# Fitting a nanobody to L-rhamnose mutarotase, one step at a time

The starting design is a 112-residue nanobody that sits across strands and loops of L-rhamnose mutarotase from Sphingomonas.

Target: MTRALFALDLDNDPELIAAYEARHAPGSVWPEIVHDIRQRGYREMEIWRVANRLVMLAEIVPEGLTPSAPELQPIIDQWESEMDAYQRPIASGSPKWLPMTRIFALDEQPAA

Starting nanobody: EVQLVESGGGLVQAGGSLRLSCVASGIIVELTVMAWYRQPPGNERDWVATIIGDITTYADSVKGRFTVSRDNAKNTLYLQMNSLEPEDTATYYCWDFMRDIWGQGTLVTVSS

Modelled complex:
Amino acid sequence: MTRALFALDLDNDPELIAAYEARHAPGSVWPEIVHDIRQRGYREMEIWRVANRLVMLAEIVPEGLTPSAPELQPIIDQWESEMDAYQRPIASGSPKWLPMTRIFALDEQPAA
Amino acid sequence: EVQLVESGGGLVQAGGSLRLSCVASGIIVELTVMAWYRQPPGNERDWVATIIGDITTYADSVKGRFTVSRDNAKNTLYLQMNSLEPEDTATYYCWDFMRDIWGQGTLVTVSS
């Protein structure tokens, strides 16, 4: 199991932020999207927000990463297209969700 | 347009070494989740290694023999393969997990 964090920005518009959160409320994410997430190798996933910044906390099974099933691709594309209305990628030439670098780990520090 | 191009494959005797390259365009390899997979002749693709940020994870069968590295200036992912065994014979692919994009592969043949 590998913990990974990802960042993504939302358009800094309170109405769009609220709509985005409503799209992710329990039961609101399309079942095919939830299925795809689990099948692709995500064991756990949470999305957290402060202002217009999102952080996704994920537990990934690195040896179990797989592509989405081809039959799911059309509905994944539709979901992602709808999410484009809310999301503002942080960096060009990268996926929407940008992997974050861990710069400090307490467990890696000398005993004090 | 996103492209991943593997190179560096070839014929090598058991115990030898090869370094594979995966040159990317249209994405930034540092800013995504990249993996190496291999497909032995007549078999399914098997996971070899994953890199997320600076964290690398390896399949048990290659630990200690294979090393993933990245040259950000050249936008290139590498797989250094040492102590090669006939069972390492496969077509090797790099994969951008976040975008679900594969290279065309490079064939590695390890003779006994």

Numbering runs sequentially along each chain, without an antibody scheme. The nanobody's CDR1 rests on target Ser94, Pro95 and Phe6, and CDR2 on target Ala4 and Pro62. CDR3 spans target Arg40, the Leu65 to Pro67 loop and Pro95. From the framework, Tyr37 and Trp47 hydrogen-bond to the backbone of target Leu65 and Pro62, respectively.

Every structure and binding outcome here is computed, not measured. Each step mutates the running best, at first the starting design.

## 1. I27F and T50G

What's the predicted binding verdict on this pair? In CDR1, Ile27 grazes target Gly93, while in CDR2, Thr50 brushes target Pro62 and Leu65.

Unfavorable: weaker binding, so the starting design stays. Neither new residue keeps a steady contact. Glycine may leave a gap where threonine sat, but the two effects can't be separated.

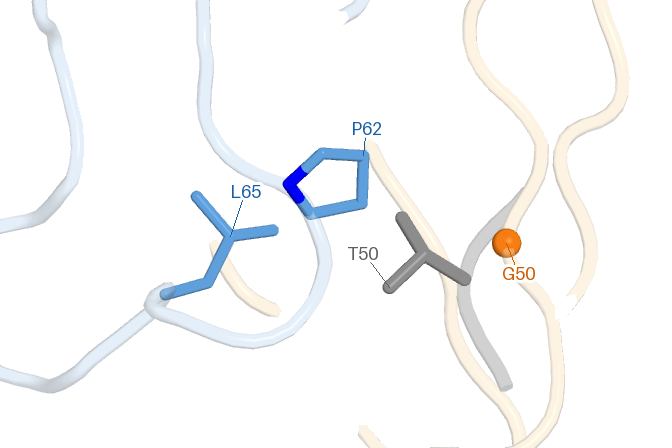
T50G beside target Pro62 and Leu65, with the old side chain gray, the new one orange and target residues blue. In every panel, a dashed line is a polar contact in that particular model; the text follows the consensus of the predictions, so the two can differ.

## 2. I28Y and R99Q

True or false: this variant is expected to outperform the running best. Ile28 in CDR1 skims target Ser92 and Gly93. Arg99 in CDR3 lies against target Ser94 and Pro95, hydrogen-bonding to the serine's backbone.

True, and both mutations carry forward. Tyr28 has no steady contact, and Gln99 only grazes target Pro95. The gain may come from elsewhere: binder Ile27 now rests on target Pro95, and binder Thr50 packs against target Pro62 and hydrogen-bonds to its backbone.

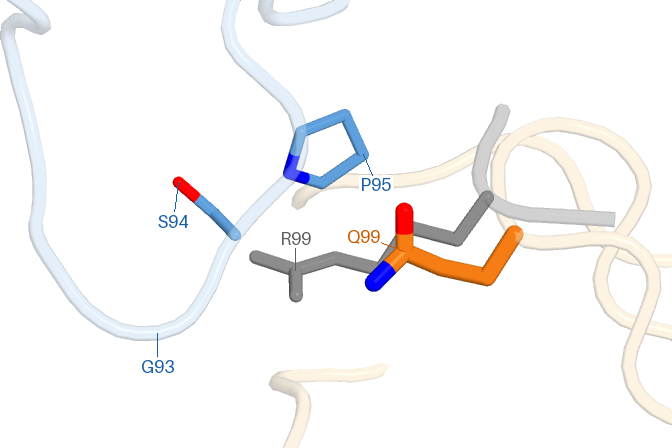
R99Q with target Gly93, Ser94 and Pro95.

## 3. Y28W and D54T

Could these mutations tighten the modelled hold? Binder Tyr28 makes no steady contact, and Asp54 in CDR2 leans on target Thr101.

No, the predicted hold is looser, and both are dropped. Trp28 just reaches target Ser92 and Gly93, while Thr54 only brushes target Thr101. The larger ring seems to find little to grip, though either mutation could be responsible.

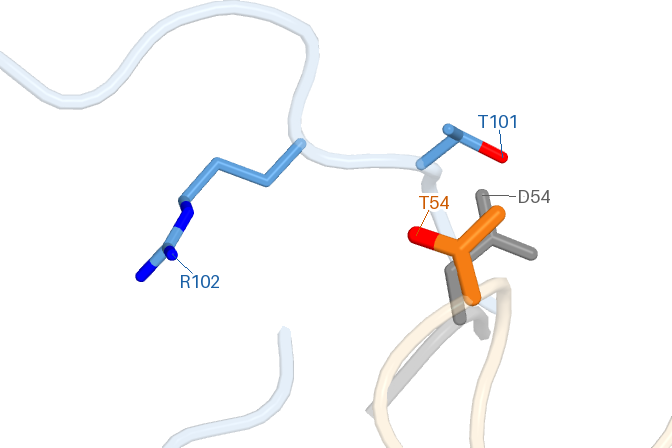
D54T with target Thr101 and Arg102.

## 4. L31G and G53F

Would you expect a stronger or weaker binder from this pair? Leu31 in CDR1 sits against target Ser94, and Gly53 in CDR2 lightly touches target Pro99 and Met100.

Weaker, by prediction, so neither is kept. Gly31 merely grazes target Pro99, Phe53 lands on target Thr101 and Arg102, and the pose shifts. Binder Thr32 gains target Pro99, and binder Ile52 and Ile55 gain target Thr2, but binder Met98 loses target Pro95. Removing bulk at one spot and adding it at another probably unseats the fit.

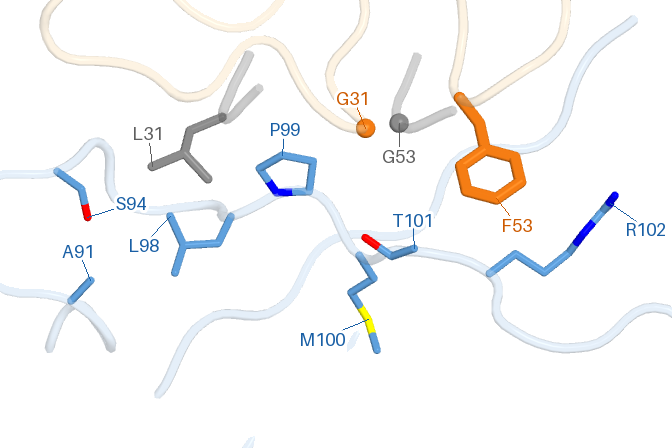
L31G and G53F with target Ser94, Pro99, Thr101 and Arg102.

## 5. I55F and F97M

Is predicted binding preserved in this variant? Ile55 in CDR2 skims target Thr2 and Arg3. Phe97 in CDR3 nestles against target Arg40, Tyr42 and Leu65, and its backbone hydrogen-bonds to that arginine.

No, it's sharply reduced, and the pair is discarded. The model can't place the nanobody reliably, so there are no contacts to explain the loss or assign it to either mutation.

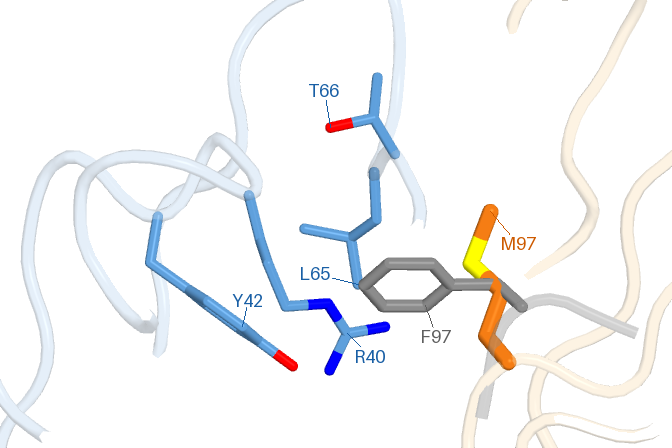
F97M with target Arg40, Tyr42, Leu65 and Thr66.

## 6. G53A and T57M

What's the computed verdict on these two CDR2 mutations? Gly53 brushes target Pro99 and Met100, and Thr57 rests on target Pro62.

Favorable: stronger predicted binding, and both join the running best. Ala53 adds a light touch on target Thr101, while Met57 spans target Thr2, Ile60 and Pro62. Binder Trp47 and Thr50 give up target Pro62, but binder Trp47, Ile52 and Ile55 gain target Gly64, Phe6 and Ala4, respectively. Methionine's long, flexible side chain plausibly suits this largely nonpolar patch, though alanine may share the credit.

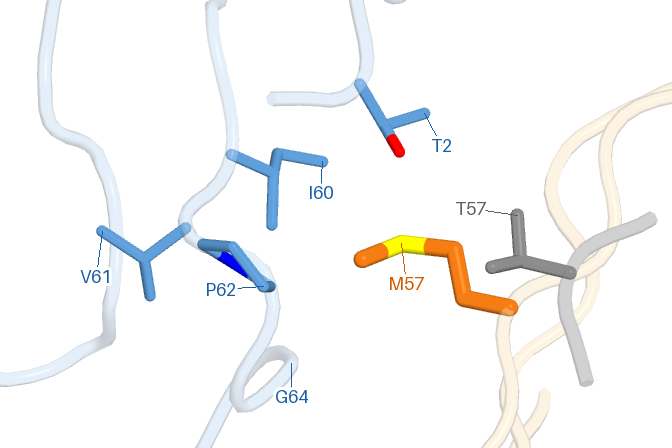
T57M with target Thr2, Ile60 and Pro62.

## 7. I55W

True or false: I55W should outperform the running best in the model. Binder Ile55 now sits on Ala4, in a target strand.

False, it is predicted to underperform badly and is dropped. Trp55 lies against target Thr2 instead. Binder Ile52 loses target Phe6, although binder Met98 picks it up. The broad ring probably can't occupy isoleucine's place and disturbs the packing nearby.

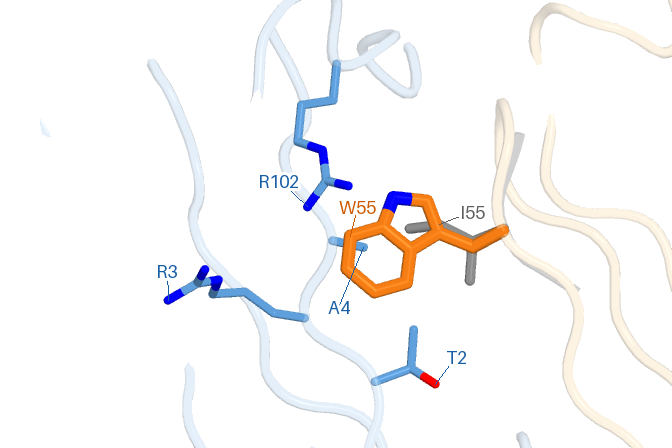
I55W with target Thr2, Arg3, Ala4 and Arg102.

## 8. L31I

Could L31I give the nanobody a tighter predicted hold? Binder Leu31 lies against Ser94, in a target loop.

No, a looser one, so leucine stays. Ile31 meets the same serine, and the contacts don't explain the difference. Isoleucine branches closer to the backbone, which may suit this part of CDR1 less well.

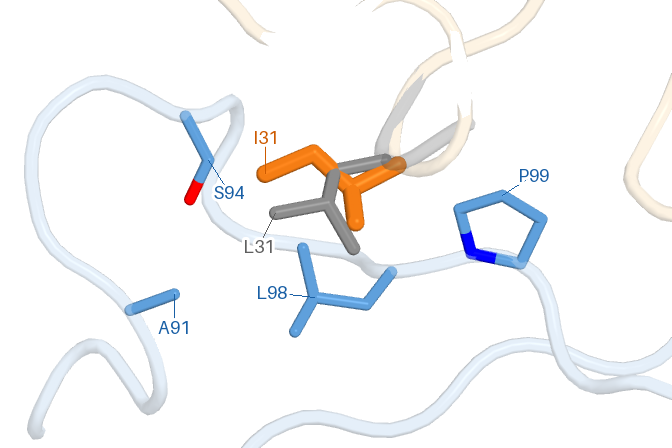
L31I with target Ala91, Ser94, Leu98 and Pro99.

## 9. T32K

Would T32K make a stronger or weaker binder in the model? Thr32 in CDR1 rests on the ring of target Pro95.

Far weaker, by prediction, and threonine stays. No trustworthy pose emerges. A long, charged lysine is plausibly a poor match for a close contact with nonpolar proline.

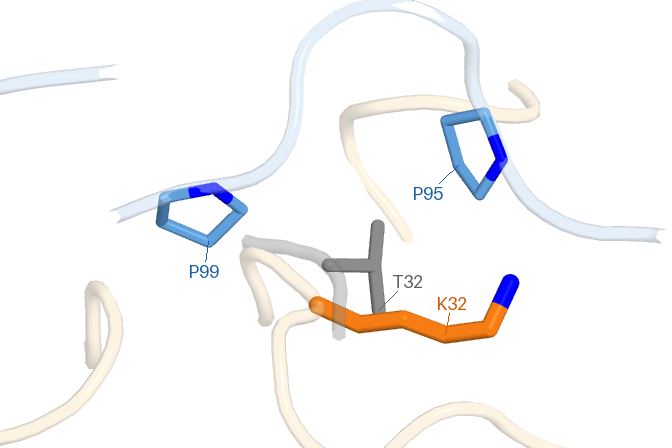
T32K with target Pro95 and Pro99.

## 10. E30K and I52R

Is modelled binding preserved with this pair? Glu30 in CDR1 grazes target Pro99, and Ile52 in CDR2 presses against target Ala4 and Phe6.

No, it falls steeply, and neither is kept. The nanobody finds no convincing placement. Burying arginine against two hydrophobic residues would be costly, but the charge reversal at binder position 30 could also contribute.

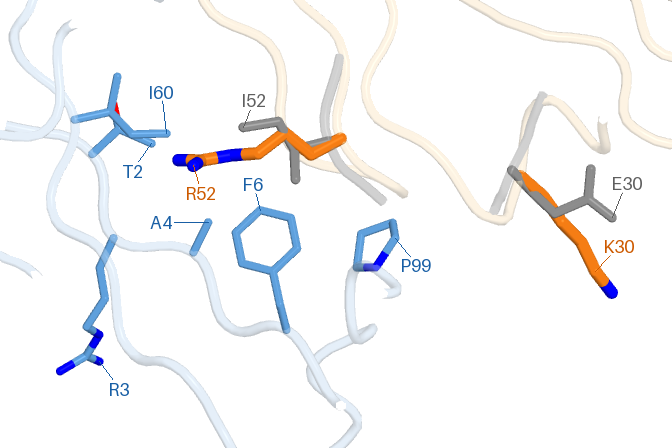
I52R and E30K, laid onto the earlier design's pose, with target Ala4, Phe6 and Pro99.

## 11. Y58N

What's the predicted verdict on Y58N? Tyr58 in CDR2 has no steady contact with the target.

Indifferent: no real change, and the running best keeps tyrosine. Asn58 also stays clear of the target, which is probably why such a different side chain matters so little.

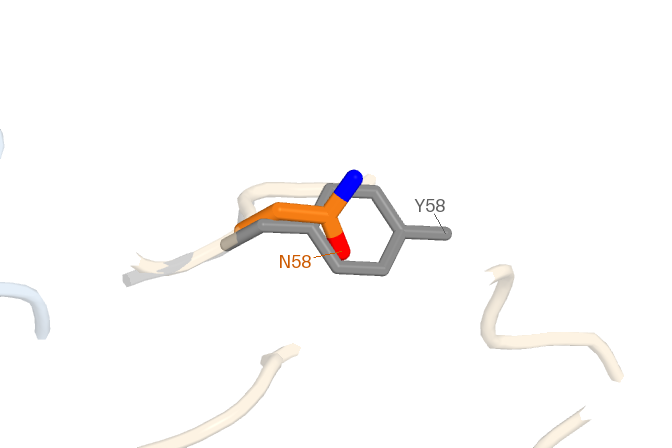
Y58N, with no target residue close enough to be drawn.

## 12. F97V

True or false: F97V is expected to beat the running best. Binder Phe97 lies against target Arg40, Tyr42 and Leu65.

True, and the mutation carries forward. Val97 keeps only target Leu65, while binder Met98 trades target Trp97 for target Phe6. The compact hydrophobic side chain may let CDR3 settle more comfortably, despite touching less of the target itself.

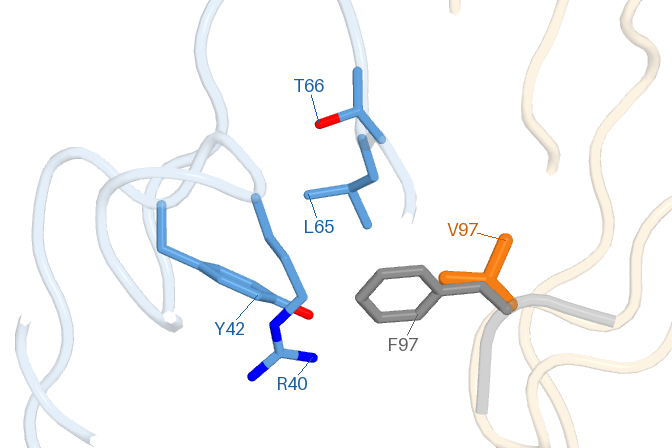
F97V with target Arg40, Tyr42, Leu65 and Thr66.

## 13. E30N and T32V

Could these CDR1 mutations tighten the computed hold? Glu30 brushes target Pro99, and Thr32 sits on target Pro95.

No, the predicted hold loosens, and both are dropped. Asn30 makes no steady contact, while Val32 stays on the proline. Valine mimics threonine's shape without its hydroxyl, so that group may matter, or the cost may lie in losing the glutamate.

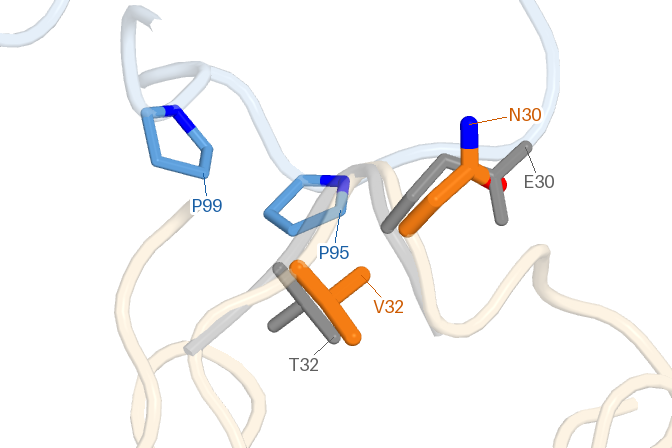
T32V and E30N with target Pro95 and Pro99.

## 14. D54T

With D54T alone, would you predict a stronger or weaker binder? Binder Asp54 now only skims target Thr101 and Arg102.

Neither: it's comparable to before, and aspartate stays. Thr54 still grazes target Thr101, so this edge position appears tolerant. That points toward Y28W as the problem in step 3, although the surrounding design has since changed.

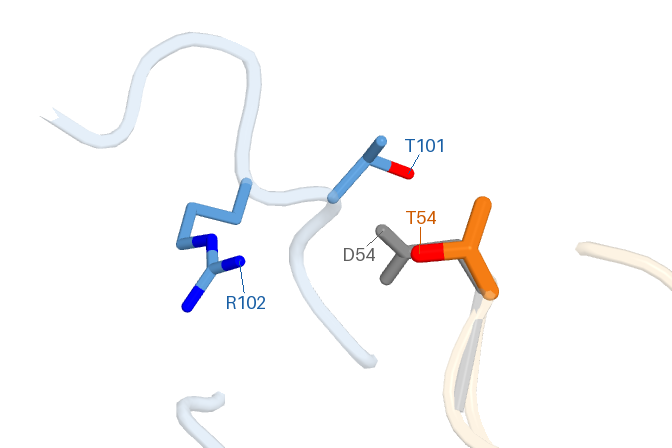
D54T with target Thr101 and Arg102.

## 15. I52P

Is predicted binding preserved in the I52P variant? Binder Ile52 covers target Ala4 and Phe6.

No, it's greatly reduced, and isoleucine stays. Pro52 leaves both partners for target Ile60. Binder Ile27 gains target Ser94 and binder Trp47 regains target Pro62, without making up the loss. Proline likely lacks the reach and may also distort the CDR2 backbone.

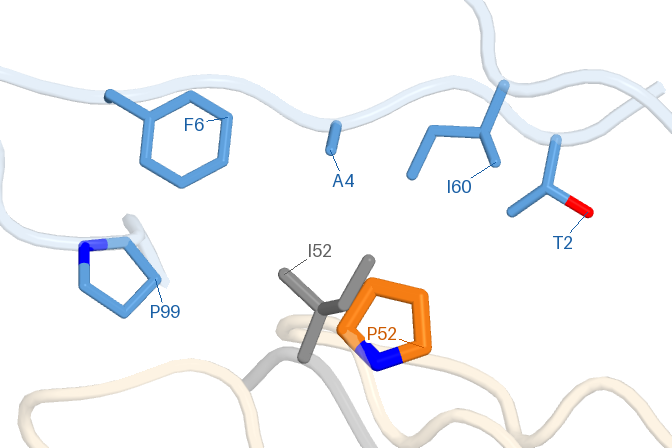
I52P with target Ala4, Phe6 and Ile60.

## 16. I52W

What's the computed verdict on I52W? The residue replaced is again the binder's isoleucine against target Ala4 and Phe6.

Unfavorable: weaker predicted binding, so it is dropped. Trp52 spreads over target Thr2, Ala4, Ile60 and Pro99, and binder Ala53 settles onto target Thr101. Yet tryptophan, like proline, misses target Phe6, which suggests that fitting this spot matters more than covering extra surface.

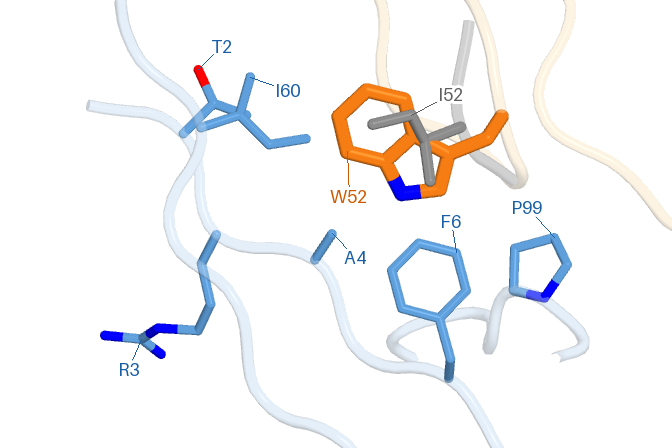
I52W with target Thr2, Ala4, Phe6, Ile60 and Pro99.

## 17. T32N and V97F

True or false: this pair is expected to outperform the running best. Binder Thr32 rests on target Pro95, and binder Val97 on target Leu65.

False, it is predicted to fall far short, and neither is kept. Asn32 stays on the proline, and Phe97 recovers target Arg40 and Tyr42, along with its backbone hydrogen bond to the arginine. Binder Ala53 gains target Pro99, but binder Gln99 loses target Pro95. Undoing step 12 probably explains part of the drop, and the more polar asparagine may add to it.

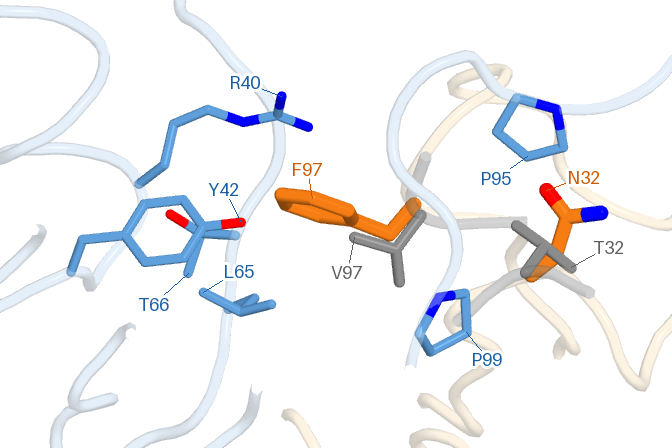
V97F and T32N with target Arg40, Tyr42, Leu65 and Pro95.

## What this target wants

The best design overall comes from step 12 and carries I28Y, G53A, T57M, F97V and R99Q. It is predicted to bind far better than the start, with a confidently modelled interface.

Final nanobody: EVQLVESGGGLVQAGGSLRLSCVASGIYVELTVMAWYRQPPGNERDWVATIIADITMYADSVKGRFTVSRDNAKNTLYLQMNSLEPEDTATYYCWDVMQDIWGQGTLVTVSS

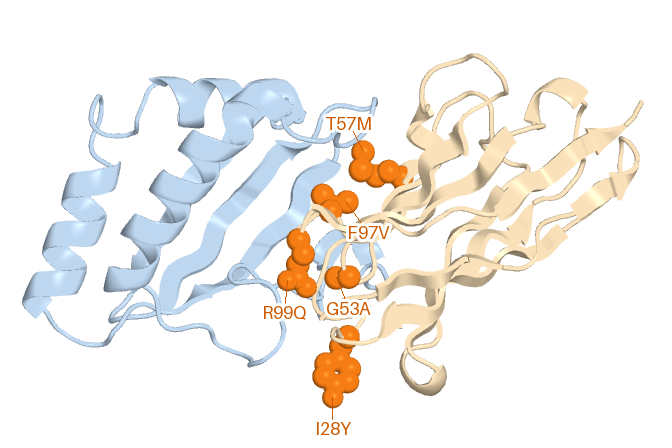
The whole final complex, with the target pale blue, the binder pale orange and side chains that differ from the start as orange spheres.

The predictions favor moderately sized hydrophobic side chains over the target's strands. Binder Ile52 and Ile55 cover target Ala4, while binder Val33, Ile52 and Met98 gather around target Phe6. Binder Met57, introduced alongside the small Ala53, bridges target Thr2, Ile60 and Pro62.

Along the target's Glu63 to Pro67 loop, the untested aromatics Tyr37, Trp47 and Trp95 provide the binder's footing, and valine is preferred to phenylalanine at binder position 97. At target Ser94 and Pro95, the predictions favor binder Leu31 and a small Thr32, with binder Met98 and Gln99 also resting on the proline. Binder positions 54 and 58 each tolerate the substitution tried.

The models argue against bulky aromatics at binder positions 52 and 55, proline at 52, isoleucine at 31 and lysine at 32. Arginine at 52 and phenylalanine at 53 are also suspect, though tested only in pairs. On this surface, the predictions favor a comfortable fit over a side chain that simply touches more.